Nanobody substitutions against a bacterial TfoX N-terminal domain-containing protein

The target, a TfoX N-terminal domain-containing protein: MRPEVVAFLCSLPEVYVRRMFGADCFLVGGRMFAFAYGGYLVLRLPGREYGEALALPGARPFYLRPGVPFGRWVEVPEDMAAADPAFPLARAAYEAVLAEGPQRERRGVRRRRHHPSRI

The starting nanobody, numbered sequentially along the chain: QVQLVESGGGLVQAGGSLRLSCAASRSTAIILQMGWYRQAPGKQRELVADISIEGDTEYADSVKGRFTIARDNAKNTAYLQMNSLKPEDTAVYYCNALAASDEMYELWGQGTQVTVSS

Backbone model:
């Protein structure tokens, strides 16, 4: 994966990395929003950004099983993911998963989840 | 949500064997990956072994040839066979899983103590 894409993703608040199924997987609050596989950055995107990402050259739906697109996950070539230094699609994936995550933003009371360690 | 139920562990002499089990509760989620991490006192948690739903495995260098991970997809259960145990294998072993439904998320077990006496 391009170092600048990895550096951007790891710069996002509370993001951590797991090596899973042969890929570097990017998570926040225990939920995955991106992973790097096969020259692609694979992103879970909101509906509008999902449609926009599919229109990019070389982008395609992610298939967890043959023949069936998996949810709102899209494969974006790493060149396209890095084309804008603001990383708009990767940021959109992060923001979407954060909005669906822990209720700390809604309540103002923070509950810290215990992770004995982070890899 | 999916829950992980761990079993196995305990005290064993160096050179002995133990088998850990981790069962994912019934759910509509697909369990894409199951595995174990371990944490010894004063150390960082480290990957021990994992296995994908397709059967692909990964092992820490320190356990290759001694530990074997397998899974039973029908039961959503993983097994870690630990042979030729050494005192440096002493740690709390945590089951970890990656579940997929309309999103992908990780899960952790409560941990089980493995103690290897010399």
């Amino acid at each position: 994966m391009r170092p600048e894409v990895v550096a951007f993703l790891c710069s996002l608040p509370e993001v951590y990395v797991r090596r899973m199924f042969g890929a570097d997987c990017f998570l926040v609050g225990g939920r995955m929003f991106a992973f790097a596989y096969g020259g692609y950055l694979v992103l879970r995107l909101p509906g509008r950004e999902y449609g926009e990402a599919l229109a990019l050259p070389g982008a395609r739906p992610f298939y967890l099983r043959p023949g069936v697109p998996f949810g709102r996950w899209v494969e974006v070539p790493e060149d396209m993911a890095a084309a804008d230094p603001a990383f708009p699609l990767a940021r959109a994936a992060y923001e979407a998963v954060l909005a669906e995550g822990p209720q700390r933003e809604r309540r103002g009371v923070r509950r810290r989840r215990h992770h004995p360690s982070r890899i | 949500q999916v829950q992980l139920v761990e079993s196995g562990g305990g005290l064993v002499q160096a050179g002995g064997s133990l088998r850990l089990s981790c069962a994912a509760s019934r759910s509509t989620a697909i369990i894409l990956q199951m595995g174990w991490y371990r944490q010894a006192p004063g150390k960082q948690r480290e990957l021990v072994a994992d296995i994908s739903i397709e059967g692909d495995t990964e092992y820490a260098d320190s356990v290759k040839g001694r530990f074997t991970i397998a899974r039973d997809n029908a039961k959503n259960t993983a097994y870690l066979q630990m042979n030729s145990l050494k005192p440096e294998d002493t740690a709390v072993y945590y089951c970890n899983a990656l579940a997929a439904s309309d999103e992908m998320y990780e899960l952790w077990g409560q941990g089980t103590q493995v103690t290897v006496s010399s």

All structures and changes in binding described here are computed, not measured.

1. The starting design, our first template, receives tyrosine in place of Gln33, alanine for Glu103 and phenylalanine for Met104. Gln33 in CDR1 touches target Met20 and Phe21. In CDR3, Glu103 pairs with target Arg31, while Met104 nestles among Met32, Phe35, Phe70 and Trp73. The calculation strongly disfavors the variant. It finds no reliable pose, perhaps because a salt bridge is gone or a rigid ring fits the methionine's pocket poorly.

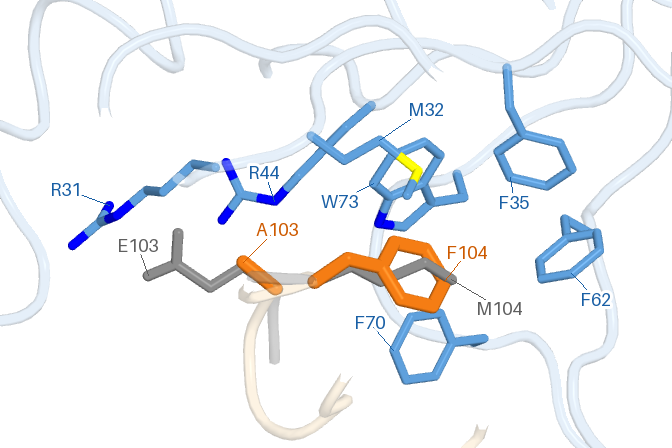
Phenylalanine for Met104 and alanine for Glu103 near target Arg31, Met32 and Trp73, with old side chains gray, new ones orange and target residues blue. Each close-up shows one of several predicted models, with close polar atoms joined by dashes; some don't hold up in repeat predictions, and the text doesn't count them.

2. Threonine replaces Leu32, which lies against target Leu64; valine replaces Ile53, which has no lasting contact; and isoleucine replaces Leu98, which meets target Met20, Phe21 and Met32. Computed binding drops sharply. The placement becomes uncertain, and lost hydrophobic contact with Leu64 is one possible cause.

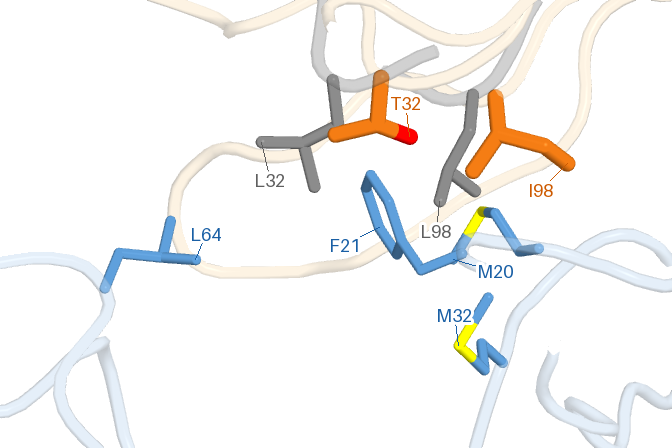
Isoleucine for Leu98 and threonine for Leu32, with target Met20, Phe21, Met32 and Leu64.

3. This trial has tyrosine in place of Gln33, aspartate for Glu103 and tryptophan for Tyr105. Gln33 hydrogen-bonds to the backbone of target Phe21, and both CDR3 residues touch target Arg31. The result is a predicted gain, and it becomes the template. In a shifted pose, Tyr33 loses the hydrogen bond but rests on Met20 and Phe21, Asp103 keeps the salt bridge, and Trp105 lies against Arg31. Broad rings may suit these surfaces, though the credit cannot be divided. Tyr33 now looks an unlikely culprit in trial 1.

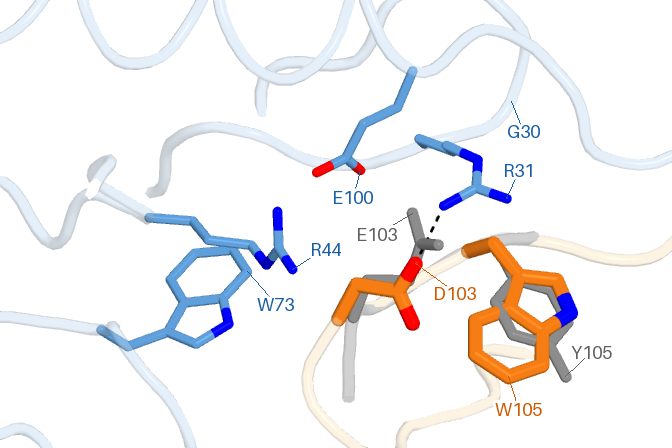
Aspartate for Glu103 and tryptophan for Tyr105, with target Arg31, Arg44 and Glu100.

4. Isoleucine goes in for Asp56, a CDR2 residue with no persistent contact, and asparagine for Ser101, which grazes target Phe70. The variant is superior by the score, and both substitutions are kept. Ile56 still has no regular partner and Asn101 only brushes Phe70, so the contacts leave the gain unexplained.

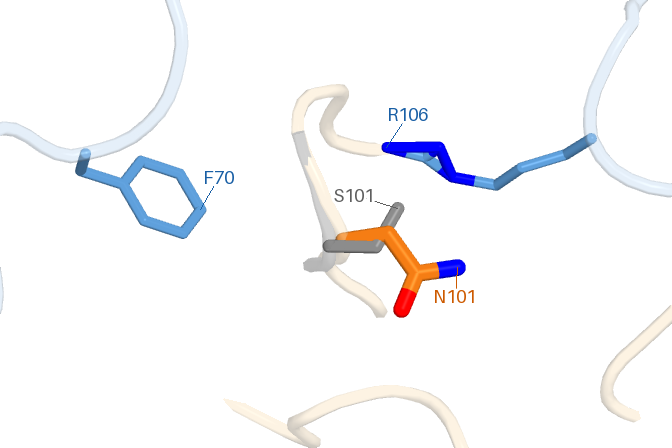
Asparagine for Ser101, with target Phe70 and Arg106.

5. Next come tryptophan for Leu32, isoleucine for Tyr33 and valine for Glu106. The first two cover target Leu64, Met20 and Phe21. Glu106 hydrogen-bonds to target Tyr16 and the Gly30 backbone, touches Leu27 and pairs with Arg18. This is expected to be a much weaker binder. No dependable pose emerges. Valine cannot reproduce the carboxylate's bonds, although either CDR1 substitution could also contribute.

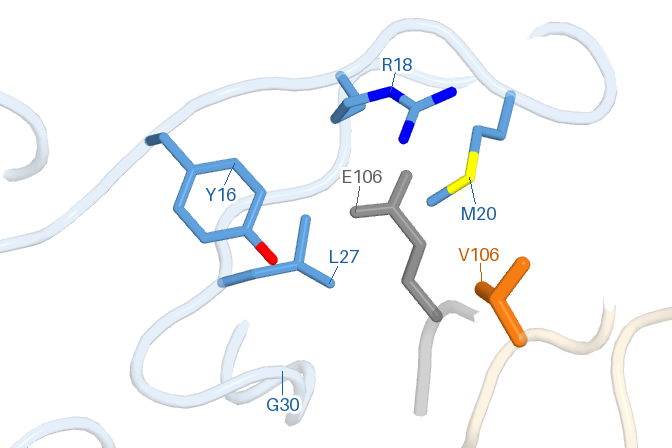
Valine for Glu106, with target Tyr16, Arg18, Leu27 and Gly30.

6. Serine returns in place of Asn101, at the edge of target Phe70, and arginine replaces Trp105, which rests on target Arg31. The predicted loss is large. Arg105 gains a hydrogen bond to the backbone of target Pro102 but puts positive charge beside Arg31, which probably repels it. Ser101 drifts from Phe70, and binder Asp102 loses its backbone bond to target Arg44.

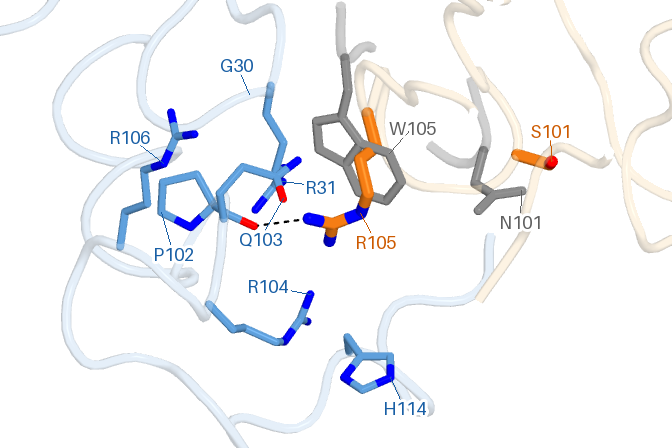
Arginine for Trp105 and serine for Asn101, with target Arg31 and Pro102.

7. Here leucine stands in for Ile53, isoleucine for Leu98 and glutamate for Asp102. Ile53 has no stable partner, Leu98 touches target Met20, Phe21 and Met32, and Asp102 forms a salt bridge to target Arg44 and backbone bonds to Arg44 and Trp73. Computed binding goes up, giving a new template. Leu53 stays clear of the target. Glu102 gives up Arg44, keeps the Trp73 bond and leans on Gly71. Ile98 releases Phe21, which binder Asp50, Ile56 and Glu58 now surround. That recruitment of CDR2 may outweigh lost contacts, including those with target Leu27 and Arg18.

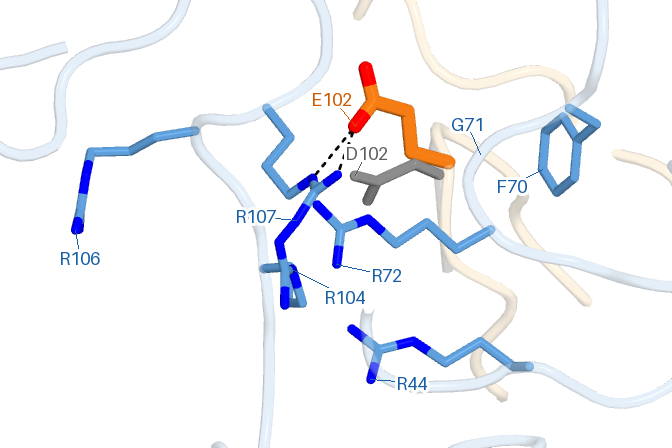
Glutamate for Asp102, with target Arg44, Phe70 and Gly71.

8. Two side chains are shortened: aspartate for Glu58, which lies against target Phe21, and serine for Asn101, which skims target Phe70. The pair is inferior by the score. Asp58 hardly reaches Phe21, a plausible cost. Ser101 still skims Phe70, but it also featured in trial 6 and may share the blame.

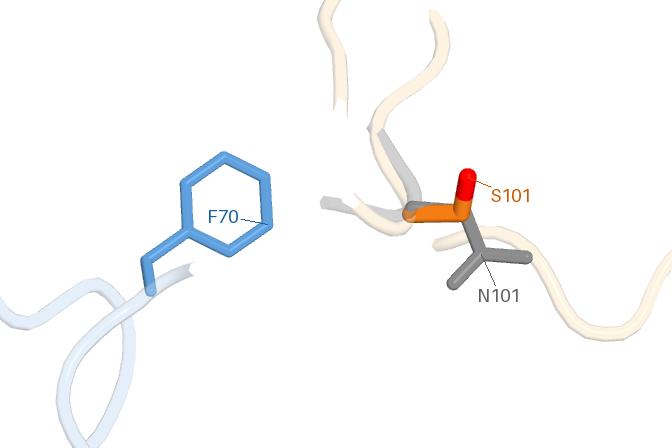
Serine for Asn101 beside target Phe70, with the old binder superposed on the new pose.

9. Phenylalanine replaces Ile30, lysine replaces Asp103 and tyrosine replaces Met104. Ile30 brushes target Leu64, Asp103 now bridges target Arg31 and Arg44, and Met104 fills its hydrophobic pocket. Computed binding falls steeply. The model cannot settle on a pose. Lysine between arginines is probably repelled, and a ring at 104 is again suspect.

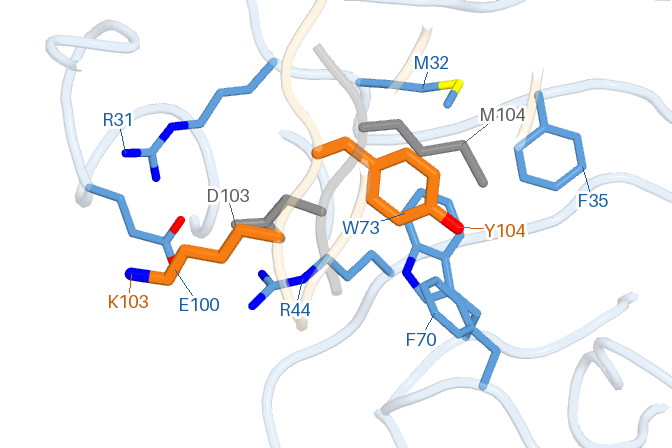
Tyrosine for Met104 and lysine for Asp103, with target Arg31, Phe35, Arg44 and Trp73.

10. Phenylalanine takes the place of Tyr33, on target Met20 and Phe21, and isoleucine that of Asn101, near target Phe70. A large predicted loss follows. Phe33 keeps the same partners, Ile101 has no lasting contact, and binder Glu102 loses its backbone bond to target Trp73. The CDR3 loop may be disturbed, but the missing tyrosine hydroxyl could matter too.

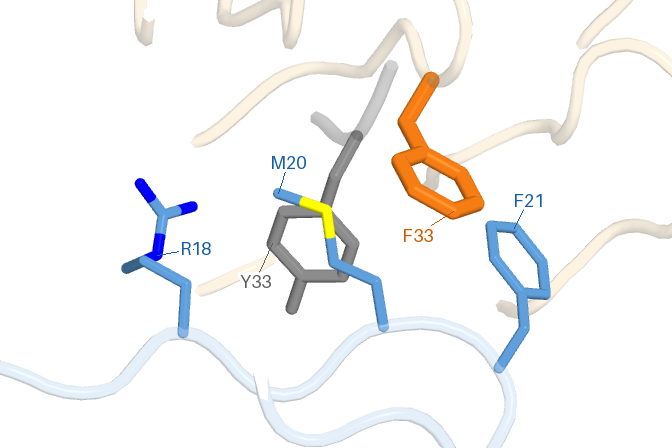
Phenylalanine for Tyr33, with target Arg18, Met20 and Phe21.

11. The substitutions are glutamate for Thr57, isoleucine for Ala100 and alanine for Asp103. Thr57 grazes target Phe21, Ala100 sits against target Phe70, and Asp103 holds Arg31 and Arg44. The calculation heavily disfavors the set. As with alanine at 103 in trial 1, no credible pose results. The missing charge is a likely cause, and isoleucine may also crowd Phe70.

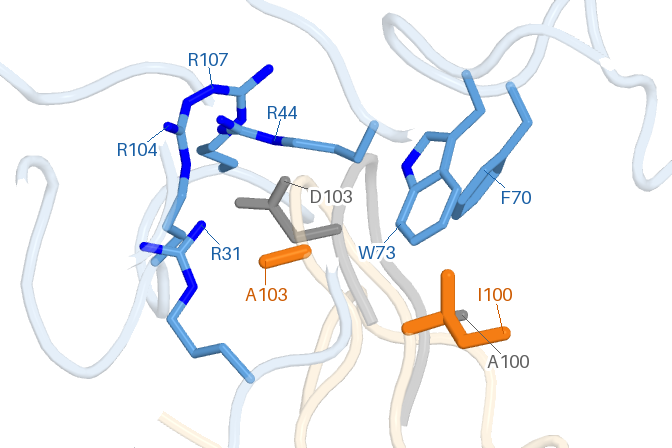
Alanine for Asp103 and isoleucine for Ala100, superposed on the template's pose, with target Arg31, Arg44 and Phe70.

12. Methionine replaces Ile56 and tryptophan replaces Glu58, both on target Phe21, while isoleucine replaces Glu102, which contacts target Gly71 and Trp73. The variant is far inferior by the score. With its pose unresolved, we can only suspect crowding around Phe21, or the loss of an acid near an arginine-rich surface.

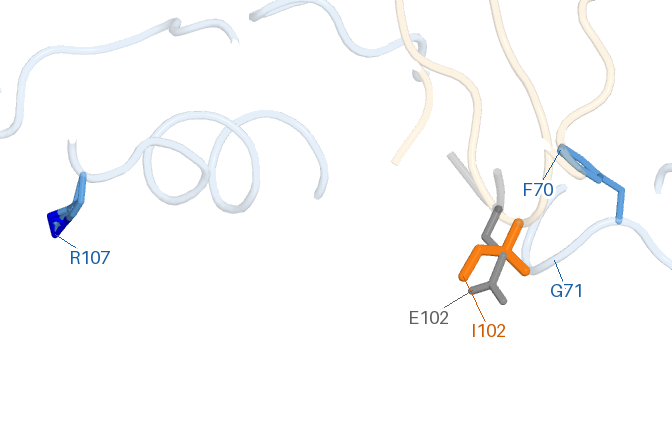
Isoleucine for Glu102, with target Phe70, Gly71 and Arg107.

13. Now we have tyrosine for Ile30, at the fringe of target Leu64; tryptophan for Tyr33, on target Met20 and Phe21; and glutamine for Asp103, the partner of both arginines. A much weaker binder is expected. The pose shifts, Tyr30 hydrogen-bonds to target Arg65, and Trp33 extends to Cys25. Gln103 touches Arg44 and hydrogen-bonds to target Glu100, but these additions apparently cannot make up for the salt bridges.

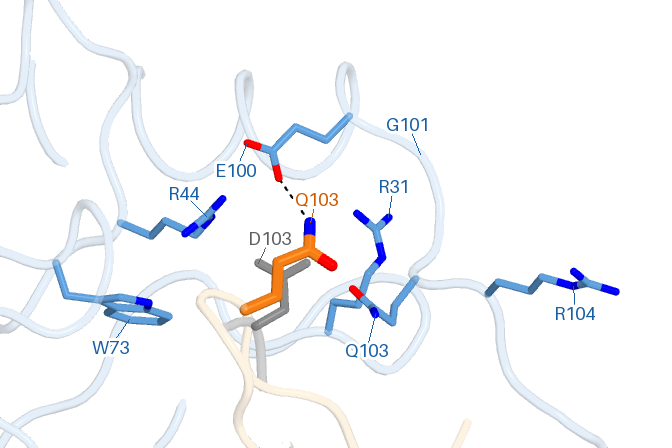
Glutamine for Asp103, with target Arg31, Arg44 and Glu100.

14. Methionine goes in for Tyr33 and proline for Asp50, both of which touch target Phe21, and phenylalanine for the salt-bridging Asp103. Computed binding goes down a long way. Met33 and Pro50 retain their partners, and Phe103 lies on target Arg44 and Glu100. In the shifted pose, binder Tyr37 and Asn96 also lose their hydrogen bonds to target Arg18, so the cost probably extends beyond the missing acid.

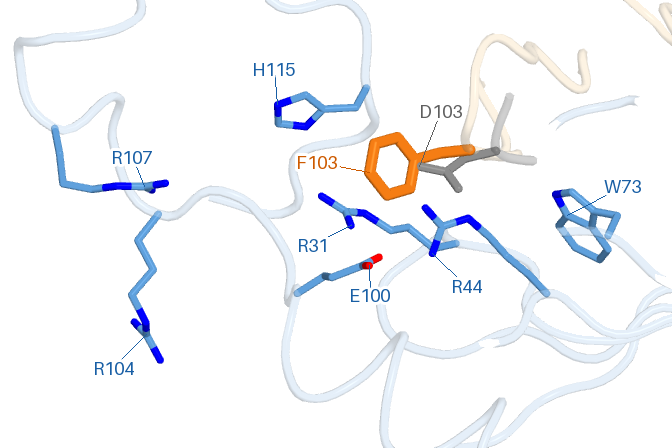
Phenylalanine for Asp103, with target Arg31, Arg44, Trp73 and Glu100.

15. Tryptophan replaces both Thr28, which has no regular contact, and Asp103, held by target Arg31 and Arg44; leucine replaces Thr57, at the margin of target Phe21. The calculation disfavors this variant. The pose moves, Trp28 reaches target Ile119, and Leu57 remains marginal. Trp103 spreads over target Arg31, Phe33, Arg44, Val97 and Glu100. That broad packing may partly offset the lost charge, since this loss is milder than the others that remove the acid.

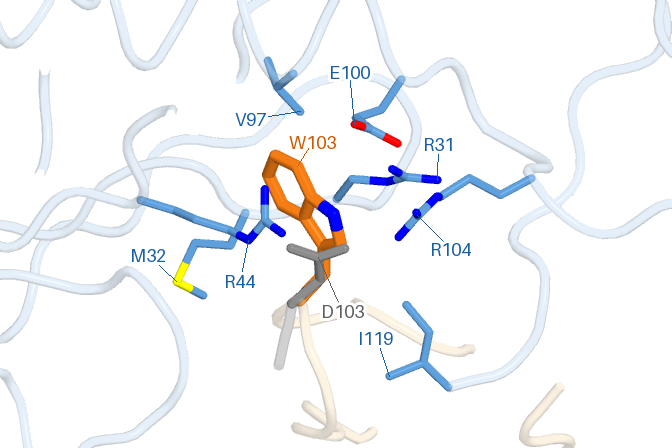
Tryptophan for Asp103, with target Arg31, Arg44, Val97 and Glu100.

16. Glutamine stands in for Thr28, away from the contacts; valine for Glu58, on target Phe21; and aspartate for Asn101, just touching target Phe70. The outcome is a large predicted loss. Each new residue keeps much the same relation to the target, so the contacts offer little explanation.

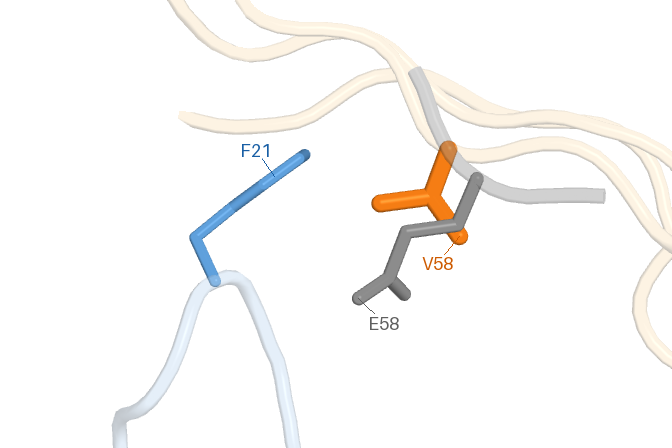
Valine for Glu58, with target Phe21.

The best design comes from trial 7 and is expected to bind far more strongly than the start, with a confidently modelled interface. It carries forward Tyr33, Leu53, Ile56, Ile98, Asn101, Glu102, Asp103 and Trp105.

Its sequence: QVQLVESGGGLVQAGGSLRLSCAASRSTAIILYMGWYRQAPGKQRELVADISLEGITEYADSVKGRFTIARDNAKNTAYLQMNSLKPEDTAVYYCNAIAANEDMWELWGQGTQVTVSS

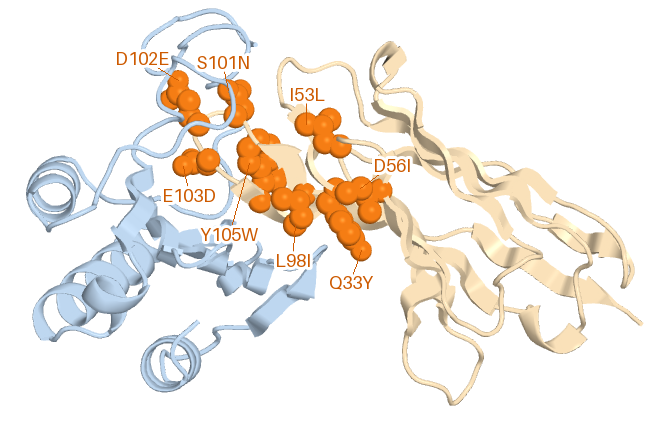
The final complex, with the target pale blue, the binder pale orange and side chains that differ from the start as orange spheres.

The predictions favor a CDR3 that combines acids with hydrophobic packing. Binder Asp103 pairs with target Arg31 and Arg44, and Glu106 with Arg18 and Tyr16. Flexible Met104 fills the pocket of target Met32, Phe35, Phe70 and Trp73, while Trp105 covers Arg31 and small Ala100 sits against Phe70. Around target Met20 and Phe21, the favored arrangement is binder Tyr33 and Ile98 with Ile56 and Glu58 from CDR2, and binder Leu32 covers target Leu64. Asparagine is preferred at 101, for reasons the contacts do not reveal.

The calculations argue against positive charge at binder positions 103 and 105, removing the acids at 103 and 106, and rings at 104; extra contacts alone do not ensure a predicted gain. Because every trial combines substitutions, these preferences remain inferences.